Editing an antibody Fv against a mycobacterial DUF732 protein

The target is a DUF732 domain-containing protein from Mycobacterium sp. 1245111.1, possibly just one domain of it: MGATLTAIALQGLLWFSTPTAHADPIDDRFLAALQSRQITYKSAEAAIAAAHQVCTELGEGRTKADVAQEVIDRSGLDPYHAGYFVGASVGAYCPQFSD

The starting Fv, numbered sequentially along each chain: VH: QVQLLQSGAELVRPGSSVKISCKASGYTFTYHLIHWVKQRPGQGLEWIGQIFPGDGDTHYNGNFRDKATLTADKSSSTAYMHLSSLTSEDSAVYFCARDDILFSRMRYWGQGTLVTVSA VL: DIQMTQSPASLSVSVGETVTITCRASENIGRRLIWYQQKQGKSPQLLVYAVSNLADGVPSRFSGSGSGTQYSLKINSLQSEDFGSYYCQHYRGYTYTFGAGTKLEIK

Here is the predicted structure of the unmutated complex.
């Protein structure tokens, strides 16, 4: 059963459009990582914005657990997929916060 | 430095409409939410709705669903609120505010736009 | 929608006093409670988020607390610049609600 990022993103439909013009190929790799765990999102833009917010919160001293809980609260993802989202965000955009 | 600069005061007649702008600068416009908030003279804050400029998605307070329409123009980094069928109850200051997408907190606010509906 | 009951509606106090403003939600809102300060004629300013986290630049005499349905903002040793209006706000999903506000006036 796929996970859904409802509070921060639209549930993904099967999209045949070209990716939105992203300045950084890291965005494409990040989105592919989410798709590999069947994390659907409302839009690529919402998922990328949420990932940058993960990095902002960690830089302000919030724990990964607190940020994952907010992802759960905003999106309805289960704890596994919310934790994966946080990890993918860190790996893509703020690797200094990797374990 | 993050700035939200709103359009100027409006004096309008009942039954007309108005469009208020909120120009954002100092951050990536498509990464943050924009909220709109109403404040009548001497009254409290009332949430109108939000837009995510990254994809144009909107959500409204039910009391404003037939009153307000939110849009955003990514190329000009400007959010808009259109208010229709104005009555004296729409006379208020209207604020735009930037919110973070995960932890809701309206960290940056525009200066407000006074709308006066007068016969 | 979740109703927010904020009290008191107004409060007349002296510099140096300690003030507590309360906000009650009609249902459990967890940690999704924010406080704003608004001085007369100005835009609101973020004061506290996620119940107890002070925004950048907010003096340590401010503190937030609470859980479930009951939340408080405390101002220790009130200063002259603290007078104005205070609003709690909750969010859940895409729903946002402000309390009615507390006007803090010089006694």
């Amino acid at each position: 059963m796929g996970a859904t990022l409802t509070a921060i993103a639209l549930q993904g439909l099967l999209w045949f459009s070209t990716p939105t013009a992203h300045a950084d190929p890291i965005d494409d790799r990040f989105l592919a990582a989410l798709q590999s765990r069947q994390i659907t999102y409302k839009s690529a833009e919402a998922a990328i914005a949420a990932a940058h917010q993960v990095c902002t919160e960690l830089g302000e001293g919030r724990t990964k657990a607190d940020v994952a809980q907010e992802v759960i609260d905003r999106s309805g993802l289960d704890p596994y997929h919310a934790g994966y989202f946080v990890g993918a965000s860190v790996g893509a955009y703020c690797p200094q916060f990797s374990d | 430095q993050v700035q939200l600069l709103q359009s100027g005061a409006e004096l309008v007649r009942p039954g007309s409409s108005v469009k208020i702008s909120c120009k954002a600068s100092g951050y990536t416009f498509t990464y943050h939410l924009i909220h709109w908030v109403k404040q009548r003279p001497g009254q409290g804050l009332e949430w109108i709705g939000q837009i995510f400029p990254g994809d144009g998605d909107t959500h409204y307070n039910g009391n404003f669903r037939d009153k307000a329409t939110l849009t955003a123009d990514k190329s000009s980094s400007t959010a808009y609120m259109h208010l229709s069928s104005l009555t004296s109850e729409d006379s208020a200051v209207y604020f735009c505010a930037r919110d973070d997408i995960l932890f809701s907190r309206m960290r940056y606010w525009g200066q407000g736009t006074l709308v006066t509906v007068s016969a | 929608d979740i109703q927010m009951t904020q009290s008191p509606a107004s409060l007349s106090v002296s510099v140096g006093e300690t003030v507590t403003i309360t906000c009650r939600a009609s249902e459990n809102i967890g940690r999704r409670l924010i406080w704003y300060q608004q001085k007369q004629g100005k835009s609101p300013q973020l004061l506290v988020y996620a119940v107890s986290n002070l925004a950048d630049g907010v003096p340590s005499r401010f503190s937030g607390s609470g859980s479930g349905t009951q939340y408080s903002l405390k101002i220790n040793s009130l200063q002259s610049e603290d007078f104005g209006s205070y609003y709690c706000q909750h969010y859940r999903g895409y729903t946002y609600t402000f309390g009615a506000g507390t006007k803090l006036e010089i006694k």

All structures here are modeled, and the effects on binding are estimates that have not been tested by experiment.

The first step is H:G54->D + H:F103->L (H: marks the heavy chain and L: the light; target residues have no prefix). Predicted affinity is much lower, so the starting design stays the parent. H:F103, in CDR-H3, lies against E57, R62 and E70, and leucine offers less surface than its ring. H:G54, in CDR-H2, grazes E45, which could repel an aspartate. The variant cannot be placed reliably, so both explanations are inferences.

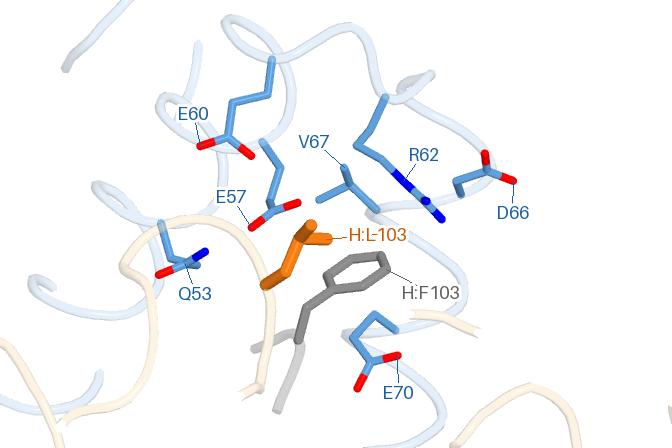
H:F103->L overlaid on the parent's pose near E57, R62 and E70, with the old side chain gray, the new one orange and the target blue. In every panel, a dashed line is a polar contact in that particular model; the text follows the consensus of the predictions, so the two can differ.

Next comes H:D100->E + H:I101->L, both in CDR-H3. The pair is expected to enhance affinity and becomes the parent. H:D100 touches Q53 but sits near the like-charged E57. The longer glutamate keeps Q53, escapes that pairing and gains a backbone hydrogen bond with R74. H:L101 retains the isoleucine's contacts with A49, A50 and R74, though not Q53. Elsewhere, hydrogen bonds form from H:H59 to K42, H:F103 to E70 and L:Y49 to R62. Reduced repulsion plausibly helps, but neither edit is tested alone.

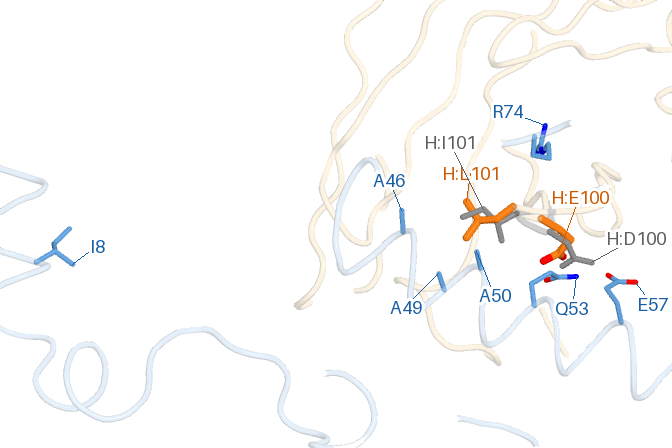
H:D100->E and H:I101->L with A49, A50, Q53, E57 and R74.

With H:F103->I + L:R32->I, predicted binding is far weaker. H:I103 still reaches E57 and E70 but loses R62, V67 and the backbone hydrogen bond to E70, suggesting that a branched chain covers this site less well than a ring. In CDR-L1, isoleucine gives up the salt bridge between L:R32 and D73. Either loss could matter, and the parent stays.

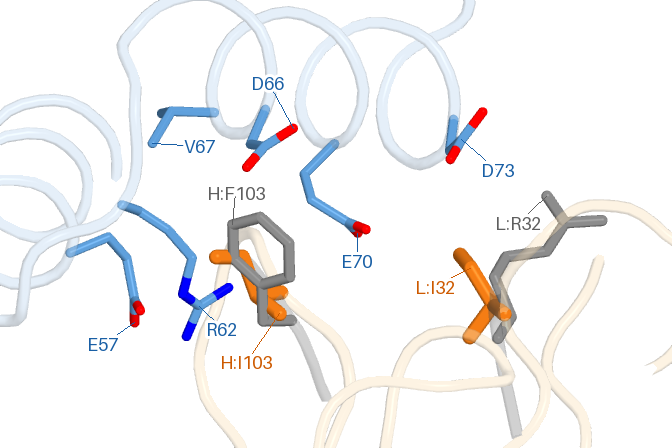
H:F103->I and L:R32->I among R62, V67, E70 and D73.

H:L102->V + H:F103->Y gives a much poorer predicted binder, with no dependable pose. In the parent, H:L102 of CDR-H3 nestles among Q53, V54, E70, V71 and R74. Valine may be too short to reach the hydrophobic V54 and V71, while tyrosine adds a hydroxyl that the neighboring site may not accommodate.

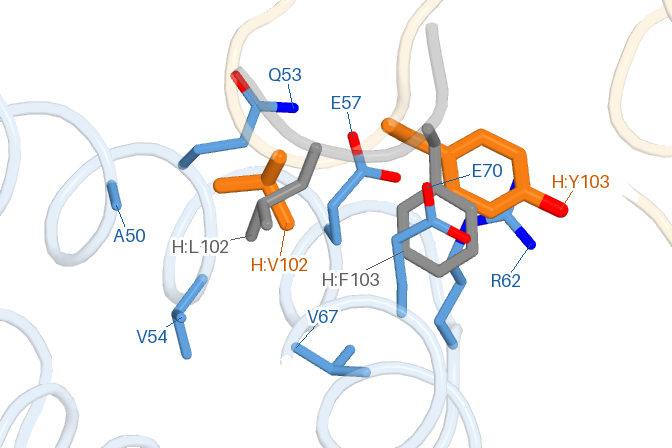
H:L102->V and H:F103->Y overlaid on the parent's pose near Q53, V54, V67 and E70.

The following step, H:F52->K + H:F103->N, is predicted to bind far worse. H:F52, in CDR-H2, covers E45, A46 and A49, where the small alanines let a flat ring approach the helix closely. Both edits trade aromatic surface for a polar side chain, probably at a cost in packing, though the model finds no convincing complex to inspect.

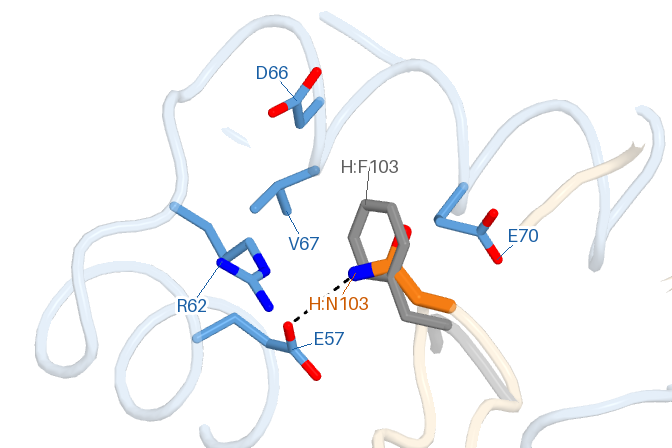
H:F103->N with E57, R62, V67 and E70.

For H:D55->S + H:F103->Y, predicted affinity is again much lower and the pose is uncertain. H:D55, in CDR-H2, hydrogen bonds to S43 in a target loop, and serine has less reach and no charge. Tyrosine at H:103 has now fared badly with different partners, which casts suspicion on its hydroxyl without isolating it.

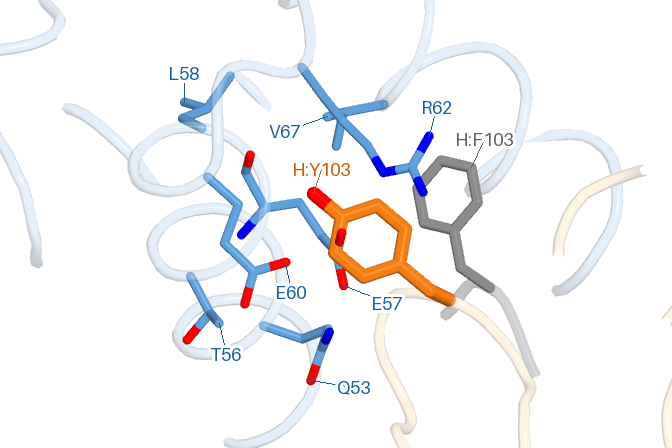
H:D55->S's partner edit, H:F103->Y, overlaid on the parent's pose near E57, E60, R62 and V67.

H:D55->N + L:Y49->K is expected to reduce affinity sharply. Asparagine keeps the aspartate's shape but removes its charge. L:Y49, a framework residue, leans against R62 and hydrogen bonds to it, so lysine would bring positive charge toward an arginine. That repulsion is plausible, but there is no trustworthy pose to confirm it.

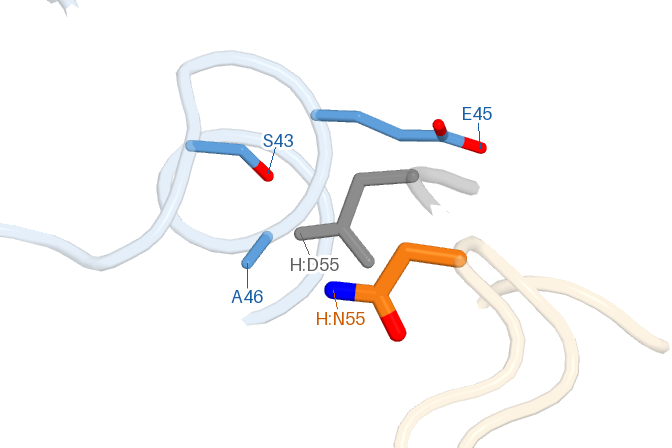
H:D55->N with S43, E45 and A46.

After H:F52->T + H:S104->T, predicted binding is much weaker, and the Fv has no settled position. Threonine probably cannot cover the E45, A46 and A49 patch as the ring does. H:S104, in CDR-H3, only brushes E70 and R74, although an added branch could crowd the loop.

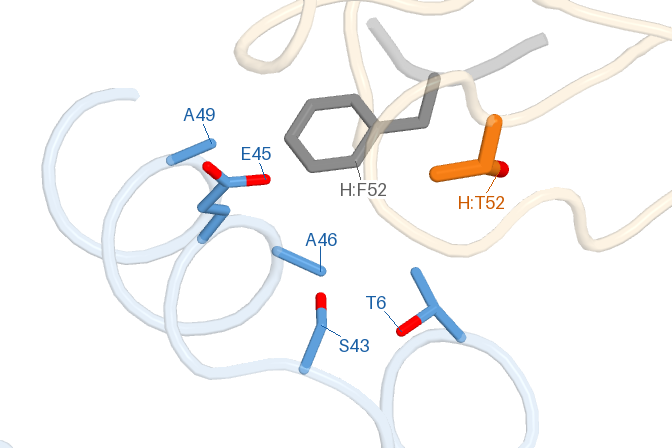
H:F52->T facing E45, A46 and A49.

H:Y31->L + H:D57->P leaves predicted affinity about the same, so the parent is kept. H:Y31, in CDR-H1, touches A49 and hydrogen bonds to the target's H52, whereas leucine meets E45 and A46. Proline in CDR-H2 gives up the H:D57 salt bridge with K42. H:F52 and H:D55 lose contacts too, but H:L102 gains A50 and backbone hydrogen bonds with Q53 and R74. Closer engagement by CDR-H3 may offset the losses.

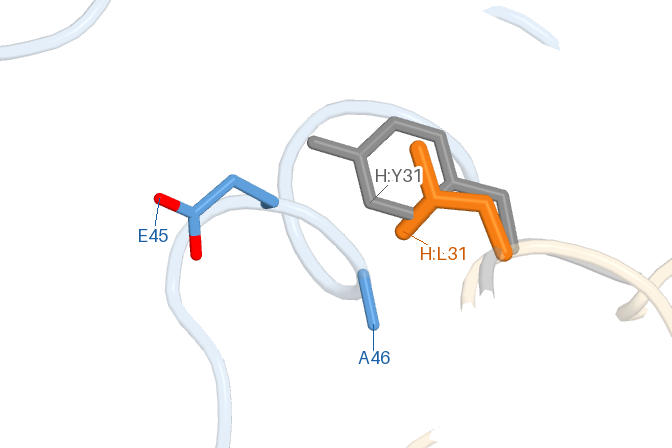
H:Y31->L near E45 and A46, with the parent overlaid on the new pose.

H:L101->M + H:S104->A is predicted to bind about as well as the parent and is not carried forward. The flexible methionine keeps the leucine's contacts, adding A46 and a backbone hydrogen bond with Q53. Alanine skims E70 and R74 just as serine does. Meanwhile H:L102 loses its contact with E70 and H:F103 its hydrogen bond there, so gains and losses may cancel.

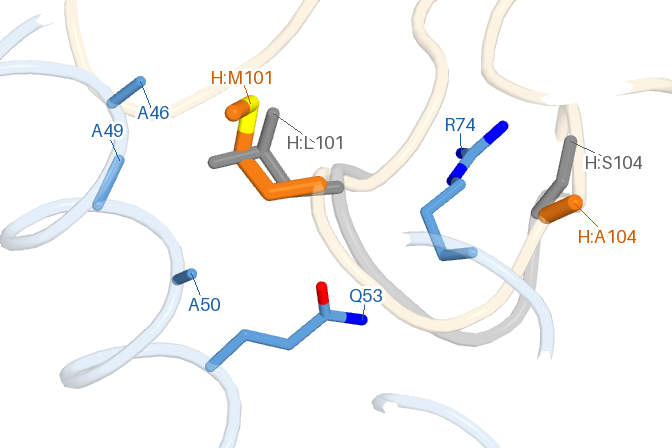
H:L101->M and H:S104->A with A46, A49, A50, Q53 and R74.

Predicted affinity is far lower with H:S104->G + H:R105->L, for which no reliable complex emerges. H:R105, in CDR-H3, forms salt bridges with E57 and E60, and leucine cannot complement those acids. Since the serine's hydroxyl seems dispensable from the previous step, the lost charge is the likelier cause, though glycine could also loosen the loop.

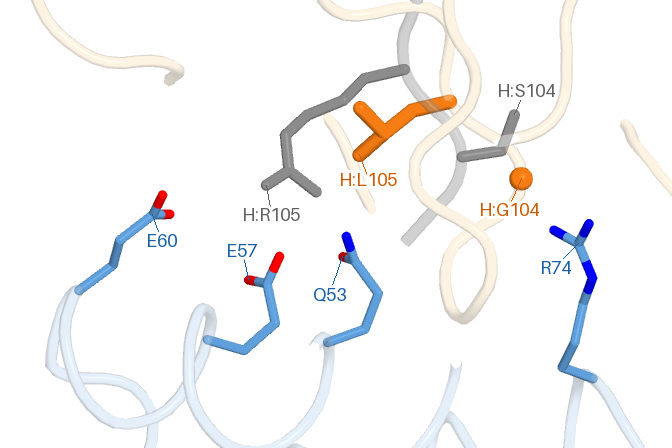
H:S104->G and H:R105->L with E57, E60 and R74.

H:L33->P + H:L101->V makes a much better predicted binder and becomes the parent. H:L33, in CDR-H1, has only a glancing contact with R74, and proline has no consistent target contact. H:V101 keeps A50, leaves A49 and settles against Q53, shifting its backbone hydrogen bond from R74 to Q53. H:E100 also exchanges its R74 hydrogen bond for one with Q53. H:D55 gains a salt bridge with K42 and H:Y31 reaches I48, while the H:H59 bond to K42 and the L:Y91 bond to E70 disappear. The compact valine may seat CDR-H3 better, or proline may reshape CDR-H1; their contributions cannot be separated.

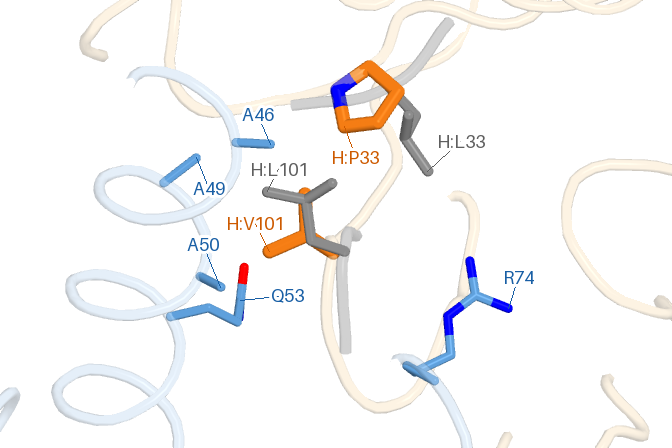
H:L33->P and H:L101->V with A49, A50, Q53 and R74.

H:V101->Y + H:F103->K is predicted to bind much worse than this parent. The bulky tyrosine touches A46 and A50 but loses Q53, and H:E100 no longer rests against Q53 either. Lysine gains a salt bridge with E60, yet sits near the like-charged R62 and abandons V67 and E70. H:R105 also loses its bridge to E57. The new charge pair apparently cannot repay this disruption.

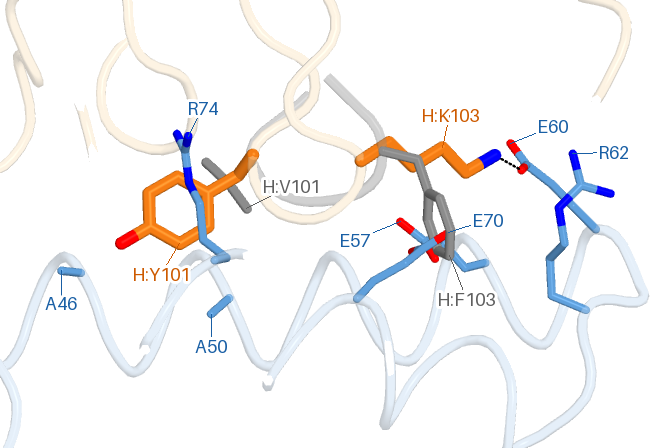
H:V101->Y and H:F103->K with A46, A50, E57, E60 and R62.

With H:G54->A + H:D57->H, predicted binding is far weaker. Alanine presses against E45, and histidine keeps only a faint contact with K42 in place of the salt bridge. H:F52 loses E45, A46 and A49, and H:E100 ends up near the like-charged E57, despite a new bridge from H:K74 to E45. Because the H:D57 bridge was lost earlier with little net effect, displacement of CDR-H2, perhaps by the added methyl, seems the better explanation.

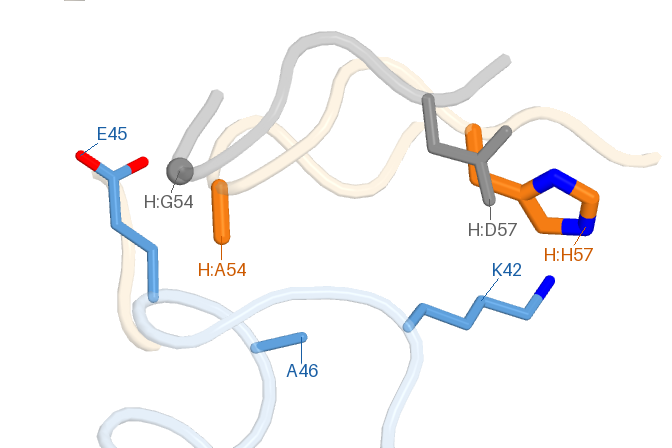
H:G54->A and H:D57->H with K42, E45 and A46.

H:Y31->P + L:G93->I is expected to reduce affinity greatly, and its pose is unresolved. Proline removes the ring that meets I48, A49 and the target's H52, although the earlier leucine variant managed without it. L:G93, in CDR-L3, makes a backbone hydrogen bond with R74. Either proline's rigidity or isoleucine's bulk could distort its loop.

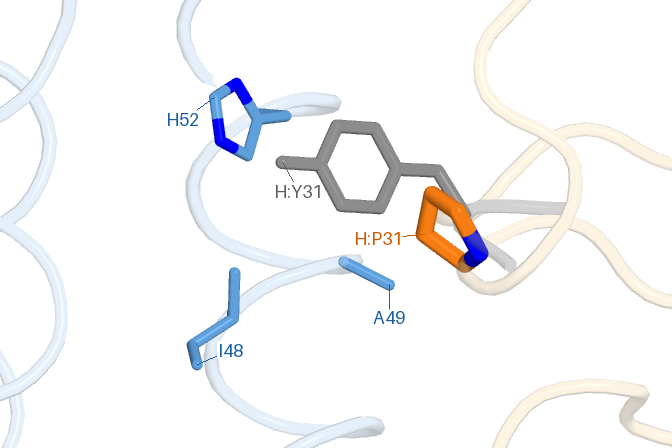
H:Y31->P overlaid on the parent's pose near I48, A49 and H52.

The best design overall carries H:L33->P + H:D100->E + H:I101->V relative to the start. Its predicted affinity is much higher, and its interface is modeled with confidence: VH: QVQLLQSGAELVRPGSSVKISCKASGYTFTYHPIHWVKQRPGQGLEWIGQIFPGDGDTHYNGNFRDKATLTADKSSSTAYMHLSSLTSEDSAVYFCARDEVLFSRMRYWGQGTLVTVSA VL: DIQMTQSPASLSVSVGETVTITCRASENIGRRLIWYQQKQGKSPQLLVYAVSNLADGVPSRFSGSGSGTQYSLKINSLQSEDFGSYYCQHYRGYTYTFGAGTKLEIK

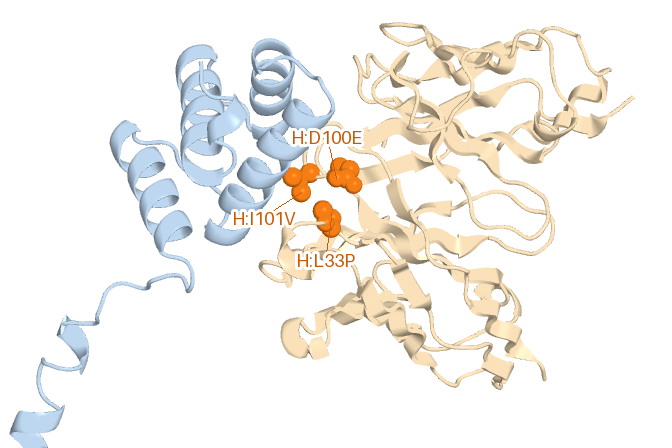
The final complex, with the target pale blue, the binder pale orange and side chains that differ from the start as orange spheres.

For this target, the predictions favor a hydrophobic CDR-H3 core flanked by complementary charges, with the caveat that every edit was tested in a pair. That means a compact valine at H:101 against A50 and Q53, leucine at H:102 reaching V54 and V71, and phenylalanine at H:103 across E57, R62, V67 and E70. Every variant replacing that phenylalanine has far weaker predicted binding, even with tyrosine. Glutamate at H:100 engages Q53 while avoiding E57, and proline at H:33 accompanies the best arrangement.

Around this core, the models favor arginines at H:105 and H:107 for the E57 and E60 patch, positive charge in CDR-L1 toward E70 and D73, and tyrosine at L:49 for R62. CDR-H2 is best served by an aromatic H:52 over A46 and A49 and an acidic H:55 near K42 and S43. H:31, H:57 and H:104 tolerate some substitutions. The predictions argue against bulky aromatics at H:101, side chains on the glycines H:G54 and L:G93, and lysines that point toward R62.